Engineer: The target is a DUF4404 domain-containing protein from Pseudomonadota, possibly just one domain of it: MAKDLNELRAVLDKLDAMVKSMSEMDAEILDFVEAHYPDALNDQKVLQAFKNIGDAEDELQRQLSLLRSRLAANIPELNG

The starting antibody Fv, numbered sequentially along each chain, is: VH: QVQLQESGPGLVAPSQSLSITCTVSGFSLTDYDWNWVRQPPGKGLEWLGMIESDGSTYYNSALKSRLSISKDNSKSQVFLKMNSLHTDDTARYYCAREEFYALDYWGQGTTLTVSS VL: DIVLTQSPASLSASVGETVTITCRASGNNPIRLAWYQQKQGKSPQLLVYYKRVLEDGVPSRFSGSGSGTQYSLKINSLQPDDFGSYYCQHYYKGLATFGGGTKLEIK

Predicted structure:
Amino acid sequence: MAKDLNELRAVLDKLDAMVKSMSEMDAEILDFVEAHYPDALNDQKVLQAFKNIGDAEDELQRQLSLLRSRLAANIPELNG
Amino acid sequence: QVQLQESGPGLVAPSQSLSITCTVSGFSLTDYDWNWVRQPPGKGLEWLGMIESDGSTYYNSALKSRLSISKDNSKSQVFLKMNSLHTDDTARYYCAREEFYALDYWGQGTTLTVSS
Amino acid sequence: DIVLTQSPASLSASVGETVTITCRASGNNPIRLAWYQQKQGKSPQLLVYYKRVLEDGVPSRFSGSGSGTQYSLKINSLQPDDFGSYYCQHYYKGLATFGGGTKLEIK
């Protein structure tokens, strides 16, 4: 399934898009909670959960960038 | 009750190195992330870098080659080092505690003047 | 790296007016935006984090908002103590960036 370089690029691009979508969904959750259940934002555990999710998203994005870099070093055509 | 206090050399010659210490009271360094920010006279805030509670460091990309941030948890101190000083590095240097991607406690800052 | 474009750079207003300061980010993570107030000769103080959550002790006449790459700080019914400089700050991929600042002056 990922034998074609174009298919490999498409899968990697899809992973990038999924990580960006997760960041946007965090904002949507915060907006919904503030609009309908604002007292939940007084709970430090809720605020910490948003922080923990954001940190995990950053780490995933760093690892995906590292994967792309290491694949490019071994598959020079991937950059082209 | 909670205090962050920066201390540094005040005046340094160009090409020398800067070392600033932030002494923290009222918090454990391992519970929070710690940031350094500077402000040149009459200008805005510039983020320099941070050290996370676990010791991981991140730096402003424009300054990364000259910066080093470290901490000593047992002394409640966070350190900023900057090499190869230039007159443009003249600024007030702040340390700040980070929580929830925001800097909720700031020191008073210490002024560094880089002049020959 | 994220670039924050803050506007206006300076603003004159009277006590009792409502003002809005904007901050536009070159990247997108709307939950990680903060606003700071800095009075002449003082350290900055946190007003808003997570785009819209007020720091303890900040009056409710301050409010944050925004979506995508556009963020705003609104100050209703300006008080004499509100004059000073305001900065947005964005955190993206382990890096933080400040906006250029807005100086709010009494008219």
């Amino acid at each position: 399934m990922a034998k074609d370089l174009n298919e490999l690029r498409a899968v990697l691009d899809k992973l990038d898009a999924m990580v960006k979508s997760m960041s946007e969904m965090d904002a949507e959750i915060l907006d919904f909670v503030e609009a309908h259940y604002p007292d939940a934002l007084n709970d430090q555990k809720v605020l910490q959960a948003f922080k923990n999710i954001g940190d995990a998203e950053d780490e995933l994005q760093r690892q995906l960038s590292l994967l792309r870099s290491r694949l490019a070093a071994n598959i020079p055509e991937l950059n082209g | 009750q909670v205090q962050l206090q920066e201390s540094g050399p005040g005046l340094v010659a160009p090409s020398q190195s800067l070392s600033i210490t932030c002494t923290v009271s009222g918090f454990s360094l391992t519970d929070y992330d710690w940031n350094w920010v500077r402000q040149p006279p009459g200008k805005g805030l510039e983020w320099l870098g941070m050290i996370e509670s676990d010791g991981s460091t991140y730096y402003n990309s424009a300054l990364k080659s000259r910066l080093s941030i470290s901490k000593d948890n047992s002394k409640s101190q966070v350190f900023l080092k900057m090499n190869s000083l230039h007159t443009d590095d003249t600024a007030r240097y702040y340390c700040a505690r980070e929580e929830f991607y925001a800097l909720d406690y700031w020191g008073q800052g210490t002024t560094l003047t880089v002049s020959s | 790296d994220i670039v924050l474009t803050q506007s206006p750079a300076s603003l004159s207003a009277s006590v009792g007016e409502t003002v809005t300061i904007t901050c536009r980010a070159s990247g997108n993570n709307p939950i990680r935006l903060a606003w700071y107030q800095q009075k002449q000769g003082k350290s900055p103080q946190l007003l808003v984090y997570y785009k819209r959550v007020l720091e303890d002790g900040v009056p409710s006449r301050f409010s944050g908002s925004g979506s995508g790459t556009q963020y705003s700080l609104k100050i209703n019914s300006l008080q004499p103590d509100d004059f000073g400089s305001y900065y947005c700050q964005h955190y993206y991929k382990g890096l933080a960036t400040f906006g250029g600042g807005t100086k709010l002056e009494i008219k």

Analyst: Every structure and binding effect discussed here is a computed prediction rather than a measurement.

Engineer: Is VL R32N favourable or unfavourable for binding?

Analyst: Strongly unfavourable, by prediction. In CDR-L1, R32 forms a salt bridge with target D58 and lies against target G54, hydrogen bonding to its backbone. The variant has no reliable pose, plausibly because asparagine lacks both the reach and the charge.

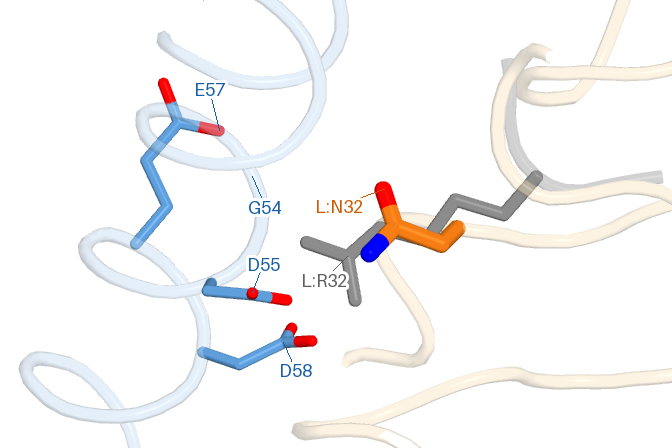
VL R32N near target G54, D55, E57 and D58, with the old side chain gray, the new one orange and target residues blue. Throughout, dashed lines are the polar contacts of just the one model drawn; some don't hold up in repeat predictions, and the text doesn't count them.

Engineer: What is the expected binding outcome of VH E99Y + VL P30W?

Analyst: Probably much diminished binding. VH E99, in CDR-H3, only grazes target Q44, while VL P30, in CDR-L1, rests on target A27. With both aromatics present, the complex cannot be modelled confidently. Crowding is possible, but neither mutation can be singled out.

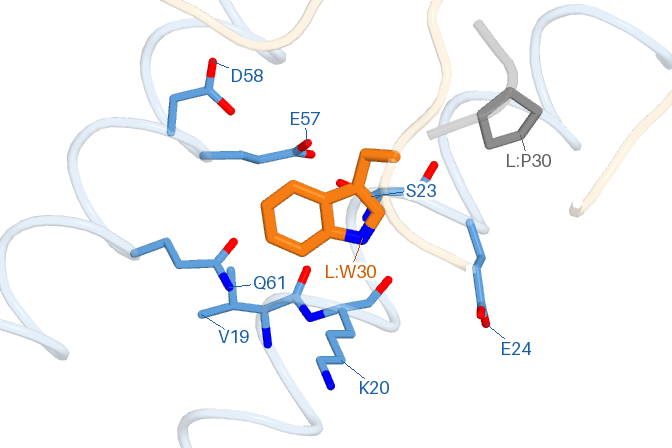
VL P30W laid onto the parent pose, near target K20, S23, E24 and Q61.

Engineer: Does VL P30I + R32G disrupt association with the target?

Analyst: Yes, severe disruption is predicted, with no dependable pose. Glycine has no side chain to reach target G54 or D58, and isoleucine replaces the rigid ring beside target A27. The lost charge fits the R32N result, though a looser loop could also contribute.

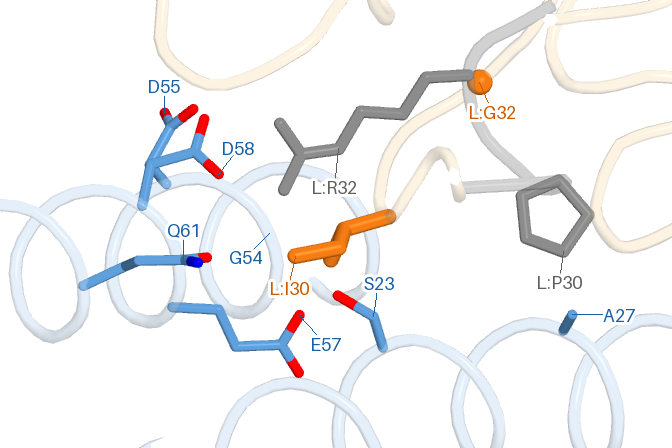
VL P30I + R32G laid onto the parent pose, near target S23, A27, G54 and D58.

Engineer: Is the VL Y49E variant a weaker or stronger partner?

Analyst: Weaker, the predictions suggest. This framework tyrosine leans on target L47. The variant's placement is uncertain, but a charged carboxylate is presumably a poor substitute for an aromatic ring beside a leucine.

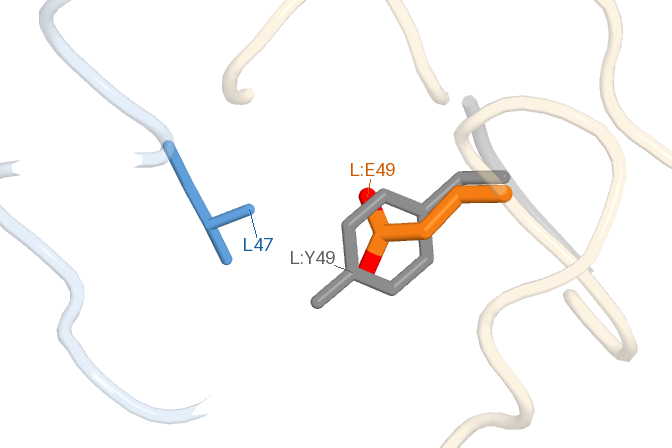
VL Y49E laid onto the parent pose, beside target L47.

Engineer: Should I prioritize VL R32K when choosing which binders to make?

Analyst: Yes, predicted binding rises, and it becomes the parent sequence. Lysine preserves the salt bridge to target D58 and both the packing and backbone hydrogen bond at target G54. Meanwhile VL Y92, in CDR-L3, gains packing and a hydrogen bond with target Q61. A long, positive side chain seems necessary at VL 32, and the slimmer tip may let its neighbours settle closer.

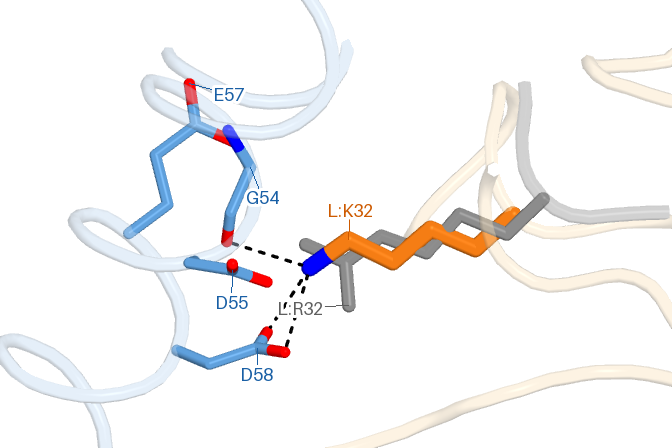
VL R32K near target G54, D55, E57 and D58.

Engineer: Does VL P30K + V53P strengthen binding?

Analyst: No, predicted binding gets far weaker. P30 sits against target S23 and A27, and V53, in CDR-L2, just brushes target L30 and L41. No convincing pose emerges. Removing one proline and adding another could reshape both loops, and their effects cannot be separated.

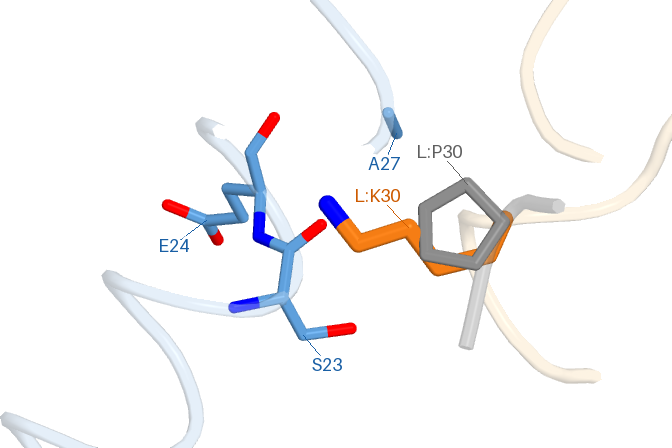
VL P30K near target S23, E24 and A27.

Engineer: Tell me whether VL I31L + K93L is favourable or unfavourable.

Analyst: Favourable in the predictions, so both join the parent sequence. VL L31 retains the isoleucine's contacts with target D26, A27, L30 and F50. In CDR-L3, L93 touches target D58 as well as the Q61 that lysine reached. VL Y50 and V53 also gain packing against target L30. A snugger nonpolar fit may explain the gain, though either leucine could be responsible.

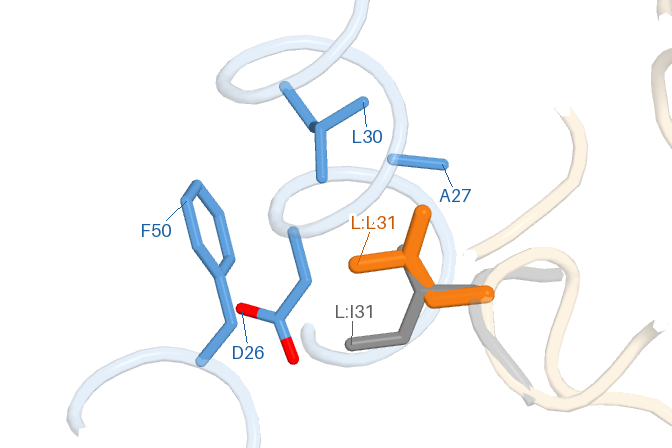
VL I31L near target D26, A27, L30 and F50.

Engineer: What should I expect from VH E99N + VL K32N?

Analyst: Probably a large loss of binding, and the pose becomes unreliable. VH E99 hardly meets target Q44, whereas VL K32 holds target G54 and D58. Asparagine at VL 32 was damaging alone, so it is the likelier cause.

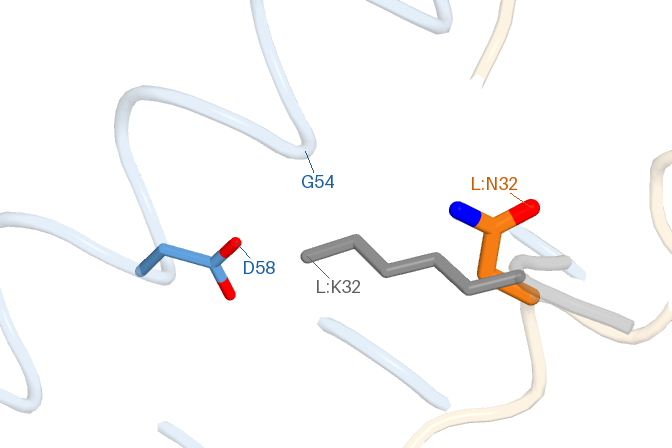
VL K32N laid onto the parent pose, near target G54 and D58.

Engineer: Does VL P30W on its own disrupt association?

Analyst: Yes, severely, according to the prediction. Proline fits against target S23 and A27, while tryptophan contacts target K20 instead and the binder shifts. VL L31 loses target F50, and VL R52 loses its packing on target L30. The large ring seems to lever the binder off its hydrophobic patch, which could also account for the earlier variant containing it.

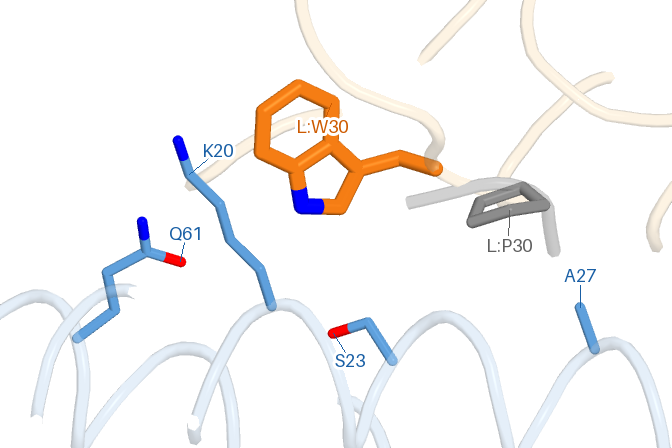
VL P30W near target K20, S23, A27 and Q61.

Engineer: Is VL N28D + L93S a weaker or stronger partner?

Analyst: It is predicted to be weaker. In CDR-L1, D28 keeps the asparagine's contact with target K20 and adds a salt bridge, but sits near the like charge of target E24. S93 still touches target D58, hydrogen bonding to it through backbone, and trades packing on target Q61 for a hydrogen bond to target R62. Repulsion or lost packing may outweigh these new polar bonds.

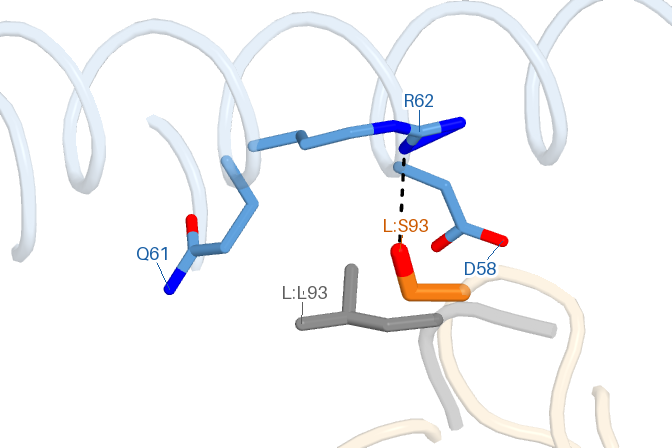
VL L93S near target D58, Q61 and R62.

Engineer: Should I prioritize VL R52Y + Y92V?

Analyst: There is no particular reason to; predicted binding is about unchanged, and the parent sequence stays. In CDR-L2, Y52 covers target L30, D31 and E34 as arginine did, but a hydrogen bond to D31 replaces the salt bridges to both acids. Y92 only skims target Q61 in this parent, and valine makes no lasting contact.

Elsewhere, VH F100 gains target Q48, VL V53 moves from target L30 to L41, and VL K32 loses its hydrogen bond to target G54. The arginine's salt bridges look dispensable, though these changes may offset one another.

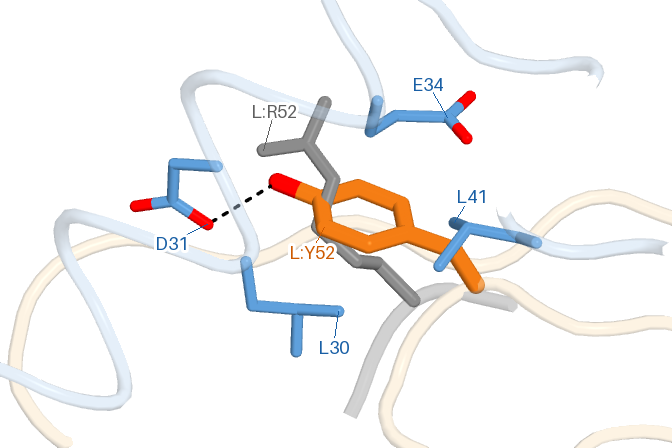
VL R52Y near target L30, D31, E34 and L41.

Engineer: Does VH Y101L strengthen binding?

Analyst: No, it is expected to weaken greatly. This CDR-H3 tyrosine lies against target K51 and G54, hydrogen bonding to the backbone of K51 and D55 and to the D55 side chain. Leucine has neither the flat ring nor the hydroxyl, which likely explains why no trustworthy pose remains.

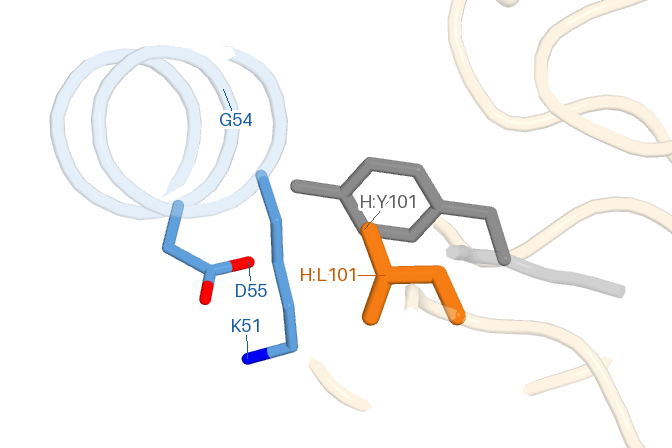
VH Y101L near target K51, G54 and D55.

Engineer: Is VL Y50N + Y92G favourable or unfavourable?

Analyst: Very unfavourable in the model, which cannot place the binder confidently. Y50, in CDR-L2, nestles against target L30, L47 and F50 and hydrogen bonds to the backbone of target L47 and K51. Asparagine is probably too small to do both jobs. Y92 has little contact and was replaced earlier without net cost, so suspicion falls on Y50N, although glycine could loosen CDR-L3.

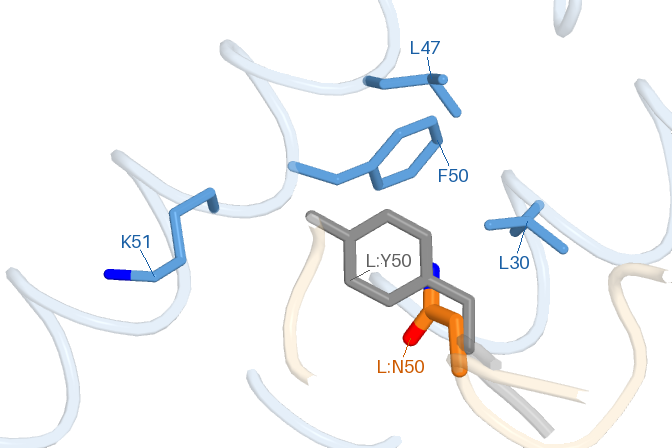
VL Y50N laid onto the parent pose, near target L30, L47, F50 and K51.

Engineer: What is the expected outcome of VL N29L?

Analyst: Probably diminished binding. This CDR-L1 asparagine scarcely reaches target S23, and leucine makes no consistent contact. The contacts don't explain the loss; perhaps asparagine supports the loop's shape.

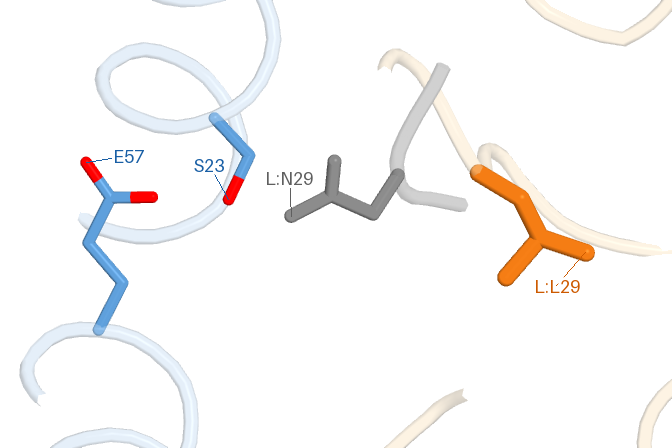
VL N29L near target S23 and E57.

Engineer: Does VH F100Y + VL R52L disrupt association?

Analyst: No, association is predicted to improve, and both enter the parent sequence. In CDR-H3, Y100 keeps the phenylalanine's packing on target L47 and K51 but loses Q44. VL L52 stays against target L30 and E34, giving up D31 and both salt bridges. VL L31 also loses target A27, and VL Y50 and V53 lose target L30.

These losses don't explain the gain, and neither mutation can claim it alone. As with R52Y, though, packing seems sufficient at VL 52.

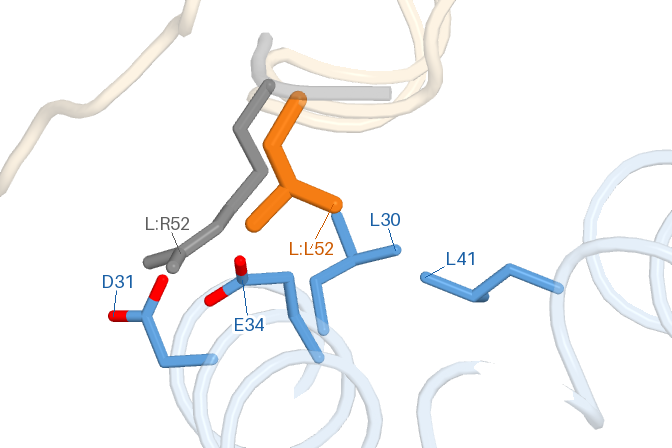
VL R52L near target L30, D31, E34 and L41.

Engineer: Which design is best overall?

Analyst: The one carrying VH F100Y and VL I31L + R32K + R52L + K93L. Its predicted binding is far better than the start's, with moderate confidence in the interface. Its sequence is: VH: QVQLQESGPGLVAPSQSLSITCTVSGFSLTDYDWNWVRQPPGKGLEWLGMIESDGSTYYNSALKSRLSISKDNSKSQVFLKMNSLHTDDTARYYCAREEYYALDYWGQGTTLTVSS VL: DIVLTQSPASLSASVGETVTITCRASGNNPLKLAWYQQKQGKSPQLLVYYKLVLEDGVPSRFSGSGSGTQYSLKINSLQPDDFGSYYCQHYYLGLATFGGGTKLEIK

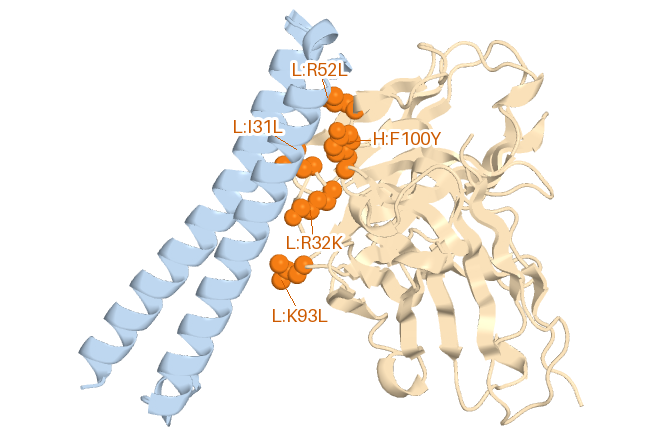
The final complex, with the target pale blue, the binder pale orange and side chains that differ from the start as orange spheres.

Engineer: What does this target want from a binder?

Analyst: The predictions favour a long, positive side chain at VL 32, preferably lysine, reaching target G54 and D58. They favour tyrosines at VH 101 and VL 50, which combine packing with hydrogen bonds to the target's helical backbone. Aromatics at VL 49 and VH 100 cover target L47, and VL K51 pairs with target D31, though it was never varied.

Leucines at VL 31 and 52 suit the surface around target L30, and one at VL 93 suits target D58 and Q61, although each arrived alongside another mutation. In CDR-L1, the predictions favour keeping the compact P30 and the asparagine at 29.

They argue against bulk at VL 30, short neutral residues at VL 32, an acid at VL 49, and losing the tyrosine at VH 101 or, probably, VL 50. Extra salt bridges alone are no guarantee of better predicted binding.